# Antibody substitutions against a Cytophagales LytTR-type protein

The target is an HTH LytTR-type domain-containing protein from Cytophagales.

Target sequence: MNNNIIPIGSRKKVPSEDILYLQSDLNYTKVFLVNGQMIFSSTTLKIIESRLAENPEFLRINRGLVINRQHVKTYQEASVELSNKLSFKVSRRRKPFLQTSL

Starting antibody Fv, numbered sequentially along each chain: VH: EVQLVESGGGLVQPGRSLRLSCTASGFTFSNYYMSWVRQAPGKGLEWVAEIRNKPLSYHTEYAESVKGRFTISRDDSKSIVYLQMNSLRTEDTALYYCTRETQLEVEGIDIFFPTLGVWGKGTTVTVSS VL: DIQMTQSPSSVSASVGDRVTITCRASQSVSSNLNWYQQKPGKAPKLLIYAASQLHSGVPSRFSGSGSGTDFTLTISSLQPEDFASYFCQQMLQSPETFGGGTKVEME

Backbone model:
Amino acid sequence: MNNNIIPIGSRKKVPSEDILYLQSDLNYTKVFLVNGQMIFSSTTLKIIESRLAENPEFLRINRGLVINRQHVKTYQEASVELSNKLSFKVSRRRKPFLQTSL
Amino acid sequence: EVQLVESGGGLVQPGRSLRLSCTASGFTFSNYYMSWVRQAPGKGLEWVAEIRNKPLSYHTEYAESVKGRFTISRDDSKSIVYLQMNSLRTEDTALYYCTRETQLEVEGIDIFFPTLGVWGKGTTVTVSS
Amino acid sequence: DIQMTQSPSSVSASVGDRVTITCRASQSVSSNLNWYQQKPGKAPKLLIYAASQLHSGVPSRFSGSGSGTDFTLTISSLQPEDFASYFCQQMLQSPETFGGGTKVEME
Repeated sequence: MNNNIIPIGSRKKVPSEDILYLQSDLNYTKVFLVNGQMIFSSTTLKIIESRLAENPEFLRINRGLVINRQHVKTYQEASVELSNKLSFKVSRRRKPFLQTSL
Repeated sequence: EVQLVESGGGLVQPGRSLRLSCTASGFTFSNYYMSWVRQAPGKGLEWVAEIRNKPLSYHTEYAESVKGRFTISRDDSKSIVYLQMNSLRTEDTALYYCTRETQLEVEGIDIFFPTLGVWGKGTTVTVSS
Repeated sequence: DIQMTQSPSSVSASVGDRVTITCRASQSVSSNLNWYQQKPGKAPKLLIYAASQLHSGVPSRFSGSGSGTDFTLTISSLQPEDFASYFCQQMLQSPETFGGGTKVEME
């Protein structure tokens, strides 16, 4: 399905369910996959986020991080834990928005 | 002072059971995941079991070598973690450490990574005929 | 399960030497890799988390590098208190496996 394949820049495309989270790294984006692999993209997180408008499972939680809601284990005390055991800090500005989305 | 104190180790025969206890103090116990790690004499570290907290429904995970024989549990009101060890084998002989999973931030990226940041001194289990 | 292969199993070194210890994962663990130091008769102590982040109080002569499957712990100039065993551990997924350990001993 077209919405299941995400163009992440640098001519790379990834199935949406394979993406765990995306992280800004200066002018680049690191795309972390559920299998532990990371794809490095020269496209900024802001631009990739705009391409995700049709994919509501992707949620921006602060300036530098977009998570895939499909892989969230818990959300409490302004932190989100994903299936890879990492916890992610939700910014104060994003907290009210995410309470209605998570 | 954050502290973990294990107890309940001893000498037992193969096939018998033993229950280890780990008493925690100096932190809000119910906020943390807890694990057991063991070390056979002269050998490396082996992760044994983990128990999550109440928001994760006290979910447990086990090493394959102990699955079905060992049970991790916790009592948040007493700040104690337990390891019930049934059908003990000689290869279970080890020093058993209680550990607290500690989430540490990587500055600048707002991501917290899991570590085993707090350790007890361990309790010795010897399984022999 | 993710297997962690640590090498060498032991190294003999002198104070002032540069010591390098490697850890290889059987599949990618991203940066979910910790290093621990264990002195004889003591519990392990966290040195490095997230592959390269020094834990509080750890001297700057310790460094970690790598991501994915290949990781390195380096002691740039060995001190007398650094003779110990070192373990890597992945925490991407359960079971949260350790490497087999590396004993750093006095030559």

All structures and outcomes here come from computational predictions of the interface, not from measurements.

## Round 1: heavy Gln103Ser / light Ser30Phe

Heavy Gln103 grazes target Lys85 and Ser87, while light Ser30 shares a backbone hydrogen bond with target Gly36. What happens when the first shrinks and the second becomes aromatic?

Predicted affinity decreases, and the start remains the running best. The complex cannot be modelled reliably, so the cause is unclear.

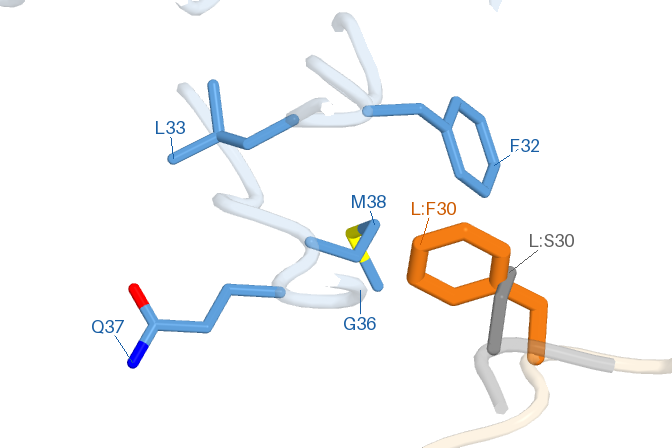
Light Ser30Phe near target Phe32, Gly36 and Gln37, with the old side chain gray, the new one orange and target residues blue. These views use one predicted model apiece and draw its polar contacts as dashes; the text follows the consensus of the predictions, so the two can differ.

## Round 2: light Asn32Ser

Light Asn32 hydrogen-bonds to the backbone of target Asn84. How does a shorter polar side chain compare?

Predicted affinity increases, making this the running best. Light Ser32 gives up the hydrogen bond and only brushes target Leu86. The contacts do not explain the gain, though a small residue may fit more easily here.

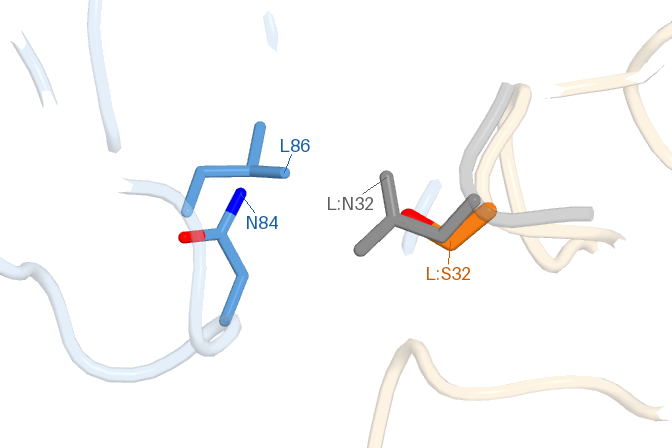
Light Asn32Ser beside target Asn84 and Leu86.

## Round 3: heavy Phe113Met / light Ser28Asn

Heavy Phe113 rests against target Leu86. Light Ser28 touches target Gly36 and Gln37 and hydrogen-bonds to the glycine's backbone. What do a flexible methionine and a larger amide do here?

Predicted affinity decreases sharply, and the pair is dropped. There is no dependable structure to show which substitution is responsible.

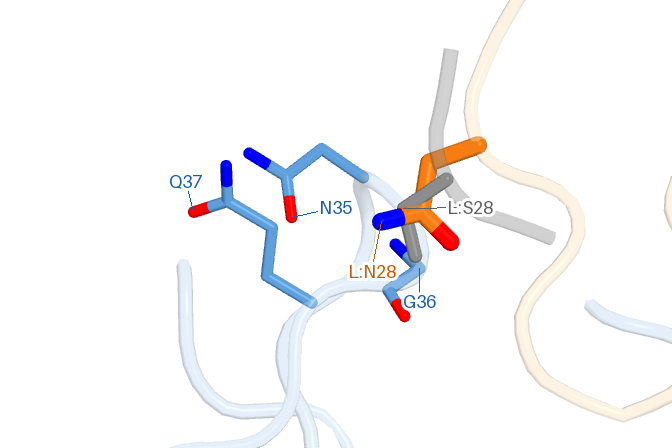
Light Ser28Asn with target Asn35, Gly36 and Gln37.

## Round 4: heavy Phe113Val / light Val29Ile

Light Val29 has no consistent target contact. What if it grows while heavy Phe113, on target Leu86, becomes valine?

The result is a large decrease in predicted affinity, and neither is kept. The binding geometry is uncertain, but valine may be too short to replace the ring against the leucine.

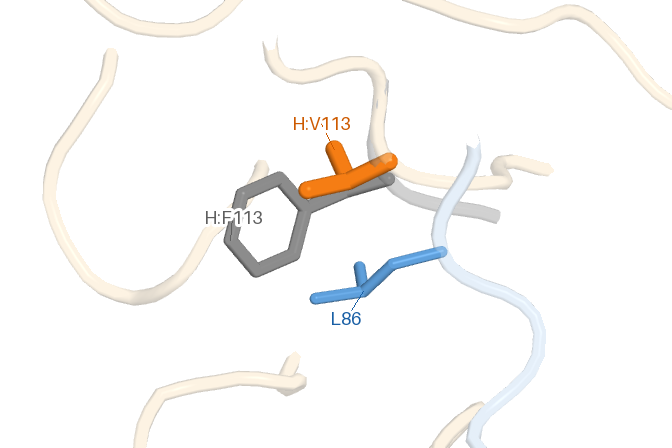
Heavy Phe113Val beside target Leu86.

## Round 5: heavy Phe112Ile / heavy Phe113Gly

Heavy Phe112 pairs its backbone with target Ser87 and touches both that residue and target Lys89. Heavy Phe113 covers target Leu86. What follows from removing both rings?

Predicted affinity falls far below the running best, which stands. No reliable complex emerges, although glycine plausibly removes packing and loosens the loop.

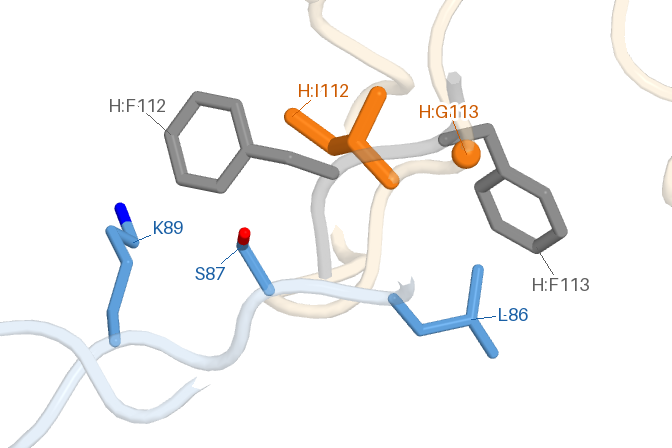
Heavy Phe112Ile/Phe113Gly with target Leu86, Ser87 and Lys89.

## Round 6: heavy Asp110Ile / light Ser32Glu

Heavy Asp110 lies against target Lys89, their backbones hydrogen-bonded, and light Ser32 skims target Leu86. What if one site loses a negative charge and the other gains one?

Predicted affinity decreases steeply, so both are discarded. With the binder's placement uncertain, the contacts offer no explanation.

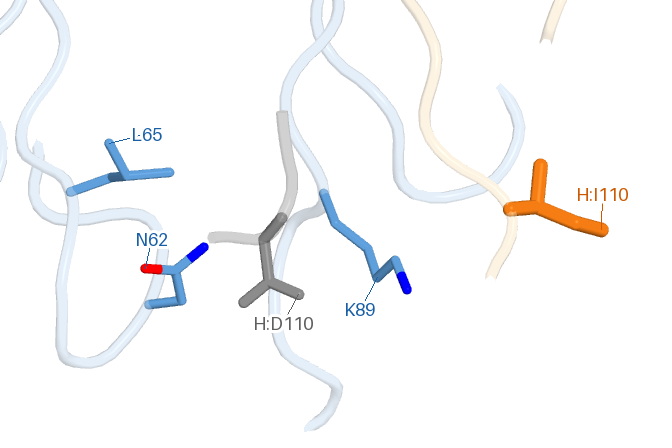
Heavy Asp110Ile, overlaid on the earlier design's pose, with target Asn62, Leu65 and Lys89.

## Round 7: heavy Glu50His

Heavy Glu50 forms a salt bridge with target Lys85. How does histidine fare in its place?

It decreases predicted affinity, and the glutamate stays. Heavy His50 makes no lasting contact. Target Lys85 gains a hydrogen bond from light Ser94, but also loses a salt bridge with heavy Glu101 and a hydrogen bond from heavy Gln103 to its backbone. The acid at heavy 50 probably helps organize a network around this lysine.

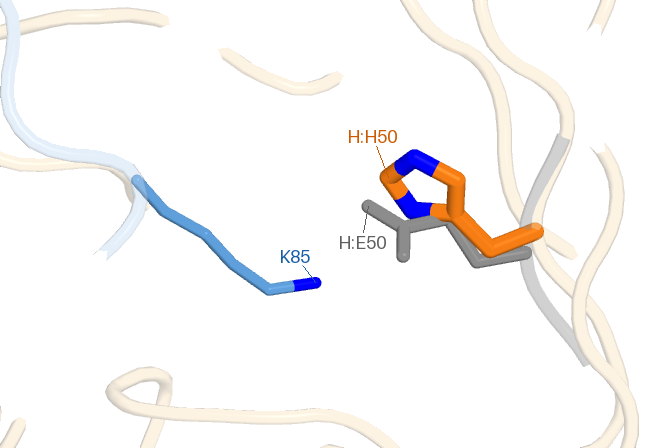
Heavy Glu50His beside target Lys85.

## Round 8: heavy Asp110Leu / light Ser30Phe

Heavy Asp110 pairs with target Lys89, while light Ser30 now only grazes target Phe32 and Gly36. What comes of making both hydrophobic?

Predicted affinity decreases greatly, leaving the running best in place. Heavy Leu110 keeps the backbone bond and reaches target Asn62, and light Phe30 settles against target Phe32 and Gly36. Other contacts shift, with heavy Gln103 losing its bond to target Lys85. Both variants lacking heavy Asp110 fare badly, suggesting that its charge matters near target Lys89, though neither isolates it.

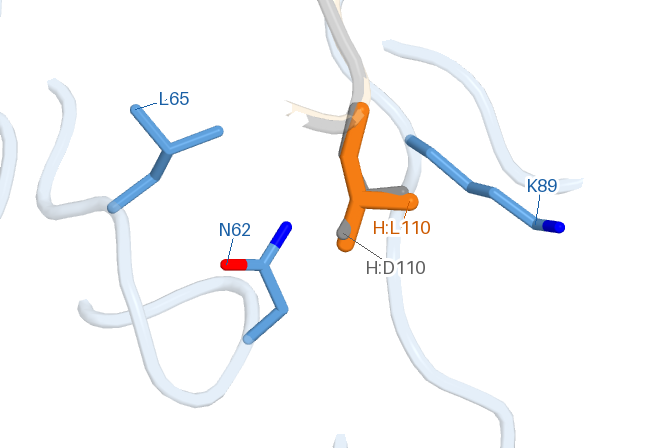
Heavy Asp110Leu with target Asn62, Leu65 and Lys89.

## Round 9: heavy Leu56Val / heavy Ile109Thr

Heavy Leu56 leans on target Lys73 and Thr74, and heavy Ile109 just reaches target Gln23 and Leu65. What does trimming both do?

Predicted affinity increases substantially, and the pair joins the running best. Heavy Val56 has no stable contact in this model, while heavy Thr109 keeps the same faint ones. No new contact explains the gain; less crowding or less exposed hydrophobic surface might contribute.

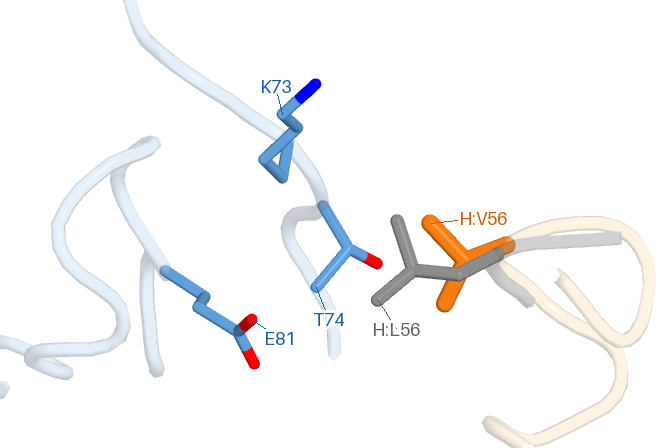
Heavy Leu56Val near target Lys73, Thr74 and Glu81.

## Round 10: heavy Val56Gly / heavy Phe112Tyr

Heavy Val56 lacks a regular partner, and heavy Phe112 lies along target Ser87. What if one loses its side chain and the other gains a hydroxyl?

Predicted affinity is essentially unchanged, so neither is adopted. Heavy Tyr112 preserves the packing and backbone bond, suggesting that either ring serves, and heavy Gly56 brushes target Thr74. Heavy Tyr33 gains a hydrogen bond to that threonine, while heavy Arg52 loses its salt bridge to target Glu81.

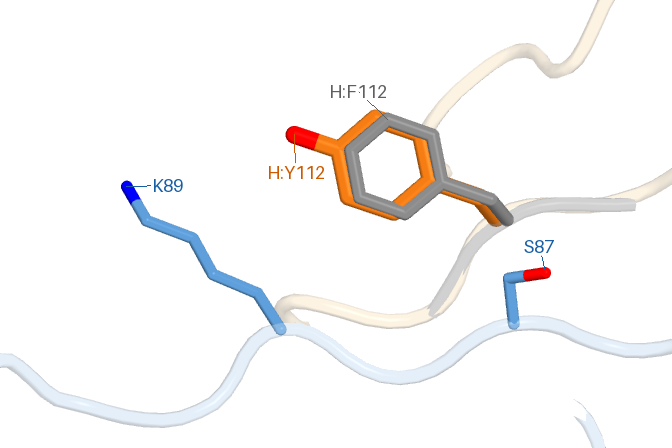
Heavy Phe112Tyr with target Ser87 and Lys89.

## Round 11: heavy Ile111Val / heavy Phe113Tyr

Heavy Ile111 nestles among target Tyr21, Leu65, Leu86 and Phe88, with heavy Phe113 also on Leu86. How does this hydrophobic patch respond to conservative substitutions?

Predicted affinity decreases, and the originals stay. Heavy Tyr113 still meets target Leu86, but heavy Val111 loses both that residue and target Tyr21. Isoleucine's extra carbon probably helps fill the patch, although the new hydroxyl could also carry a cost.

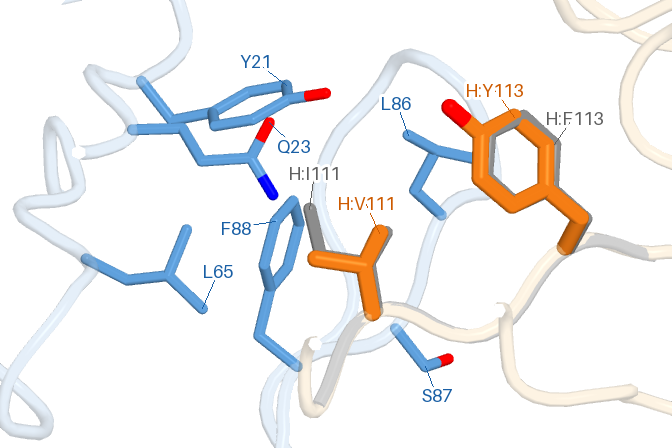
Heavy Ile111Val/Phe113Tyr with target Tyr21, Leu65, Leu86 and Phe88.

## Round 12: heavy Pro55Arg / light Glu96Asp

Heavy Pro55 touches target Gln76, and light Glu96 forms a salt bridge with target Lys85. What changes with a long basic residue and a shorter acid?

Predicted affinity holds about level, and the running best stands. Heavy Arg55 adds a hydrogen bond to target Gln76. Light Asp96 keeps its bridge to the lysine, but heavy Glu50 loses its own, so gain and loss may cancel.

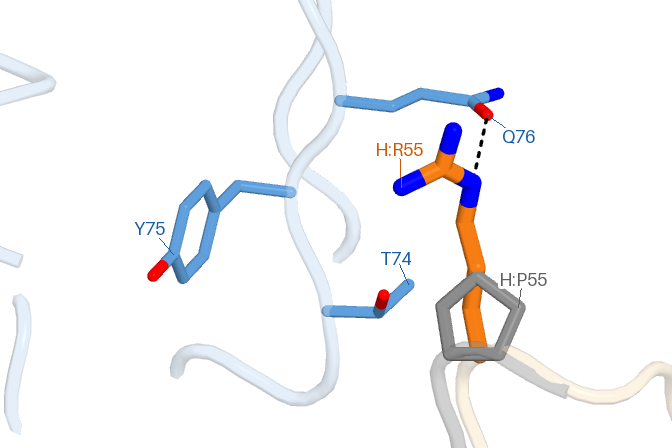
Heavy Pro55Arg near target Thr74, Tyr75 and Gln76.

## Round 13: heavy Tyr33Glu / heavy Pro114Trp

Heavy Tyr33 hydrogen-bonds to and rests on target Glu81, while heavy Pro114 sits against target Lys85. How do an acid and a large ring compare?

They bring a steep decrease in predicted affinity and are dropped. Without a trustworthy structure, repulsion from target Glu81 and crowding around target Lys85 remain only possibilities.

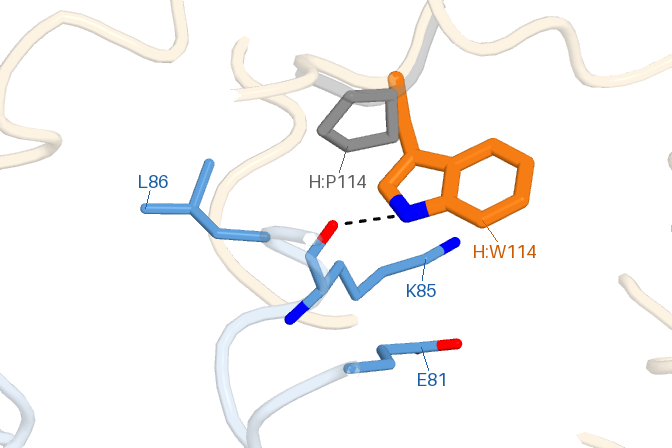
Heavy Pro114Trp with target Glu81, Lys85 and Leu86.

## Round 14: heavy Phe112His / light Ser32Met

Heavy Phe112 lies on target Ser87, and light Ser32 scarcely reaches target Leu86. What about a more polar ring and a longer side chain?

Predicted affinity decreases, so neither carries forward. Heavy His112 keeps the backbone bond to target Ser87 but loses the packing. Light Met32 presses against target Asn84 and Leu86. The lost packing may be responsible, or light 32 may prefer a small residue, consistent with rounds 2 and 6.

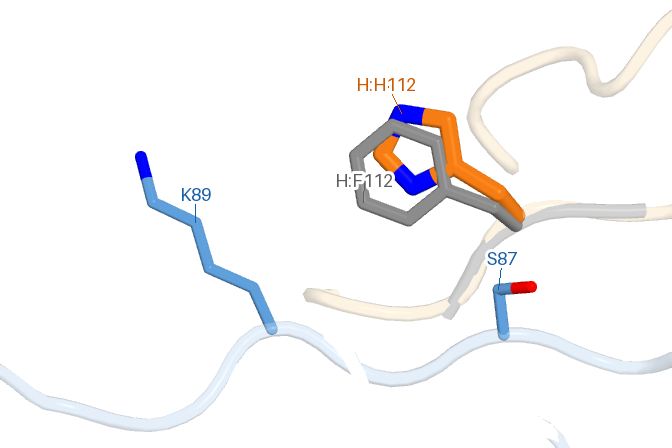
Heavy Phe112His beside target Ser87 and Lys89.

## Round 15: light Leu92Tyr / light Ser94Pro

Light Leu92 contacts target Asn84, and light Ser94 grazes target Lys85. What do tyrosine and proline do in this loop?

Predicted affinity increases, giving a new running best. Light Tyr92 retains target Asn84, reaches target Gly36 and hydrogen-bonds to the backbone of target Leu33, Val34 and Gly36. These bonds plausibly help, though light Pro94, without a persistent contact, could contribute by stiffening the loop. Heavy Arg52 loses its bridge to target Glu81.

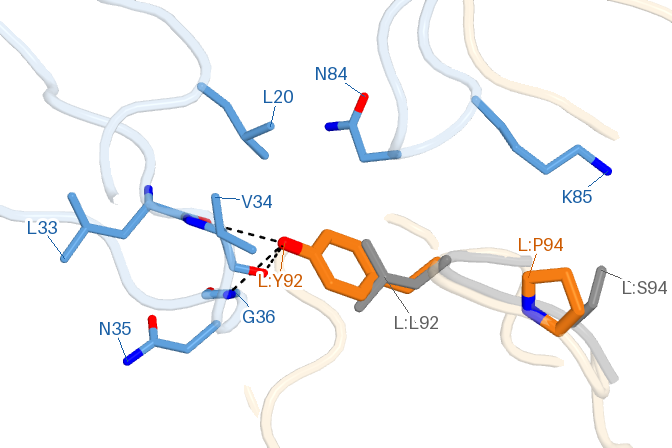
Light Leu92Tyr/Ser94Pro with target Leu33, Val34, Gly36, Asn84 and Lys85.

## Round 16: heavy Glu101Pro / light Tyr92Arg

Heavy Glu101 forms a salt bridge with target Lys85, and light Tyr92 bonds to the backbone around target Val34. What happens with proline and arginine instead?

The pair decreases predicted affinity and is set aside. Heavy Pro101 loses the bridge. Light Arg92 still touches target Asn84 but hydrogen-bonds only to target Val34. Either loss could outweigh the restored bridge between heavy Arg52 and target Glu81.

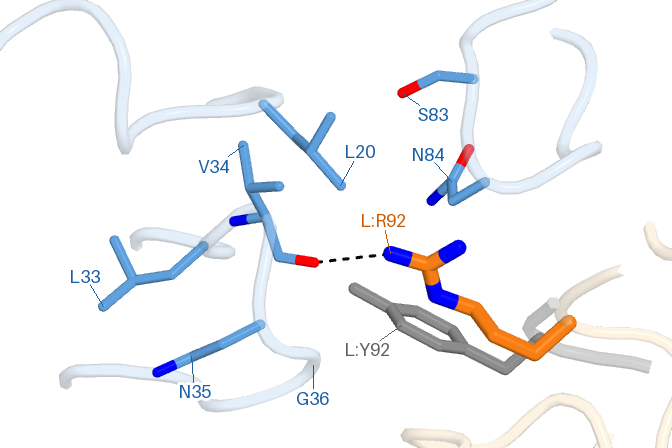
Light Tyr92Arg with target Leu33, Val34, Gly36 and Asn84.

## Round 17: heavy Tyr33His / heavy Glu50Arg

Heavy Tyr33 bonds to target Glu81 and now also touches target Lys85, the salt-bridge partner of heavy Glu50. What follows from a smaller ring and a reversed charge?

Predicted affinity decreases sharply, and the running best is retained. Heavy His33 hardly reaches target Glu81, heavy Arg50 puts positive charge beside target Lys85, and heavy Gln103 loses its bond to that lysine's backbone. Repulsion likely contributes, in keeping with the preference for an acid in round 7.

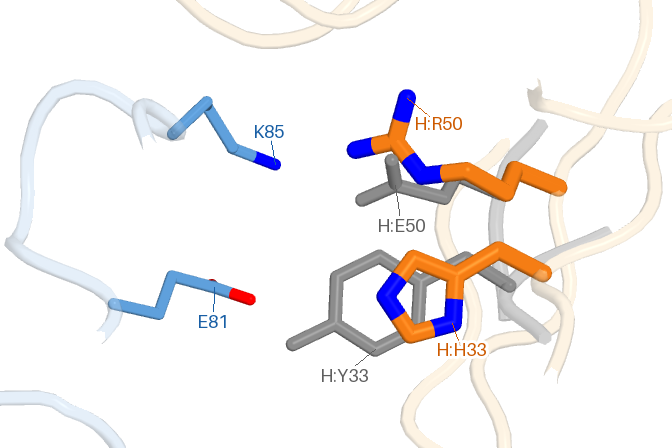
Heavy Tyr33His/Glu50Arg with target Glu81 and Lys85.

## The resulting design

The overall best is the round 15 design, with far higher predicted affinity than the start. It carries heavy Leu56Val/Ile109Thr and light Asn32Ser/Leu92Tyr/Ser94Pro.

Final sequence: VH: EVQLVESGGGLVQPGRSLRLSCTASGFTFSNYYMSWVRQAPGKGLEWVAEIRNKPVSYHTEYAESVKGRFTISRDDSKSIVYLQMNSLRTEDTALYYCTRETQLEVEGTDIFFPTLGVWGKGTTVTVSS VL: DIQMTQSPSSVSASVGDRVTITCRASQSVSSSLNWYQQKPGKAPKLLIYAASQLHSGVPSRFSGSGSGTDFTLTISSLQPEDFASYFCQQMYQPPETFGGGTKVEME

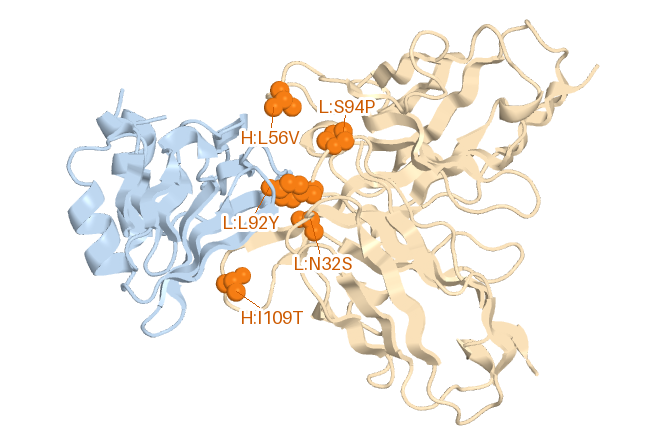
The final complex, with the target pale blue, the binder pale orange and side chains that differ from the start as orange spheres.

## What this target wants

The predictions favor acids around target Lys85, at heavy 50, heavy 101 and light 96, with heavy Tyr33 reaching target Glu81. Along the same target strand, they favor backbone pairing through heavy Asp110 and a phenylalanine or tyrosine at heavy 112, while heavy Ile111 and Phe113 cover the hydrophobic patch around target Leu86.

They also favor light Tyr92 against the backbone of target Leu33, Val34 and Gly36, accompanied by light Pro94, and modest side chains at light 32, heavy 56 and heavy 109.

They disfavor positive charge beside target Lys85, hydrophobic replacements for heavy Asp110, phenylalanine at light 30 and losing the ring at heavy 113. Only light 32 and heavy 50 are tested alone, so the other preferences are inferred from paired substitutions.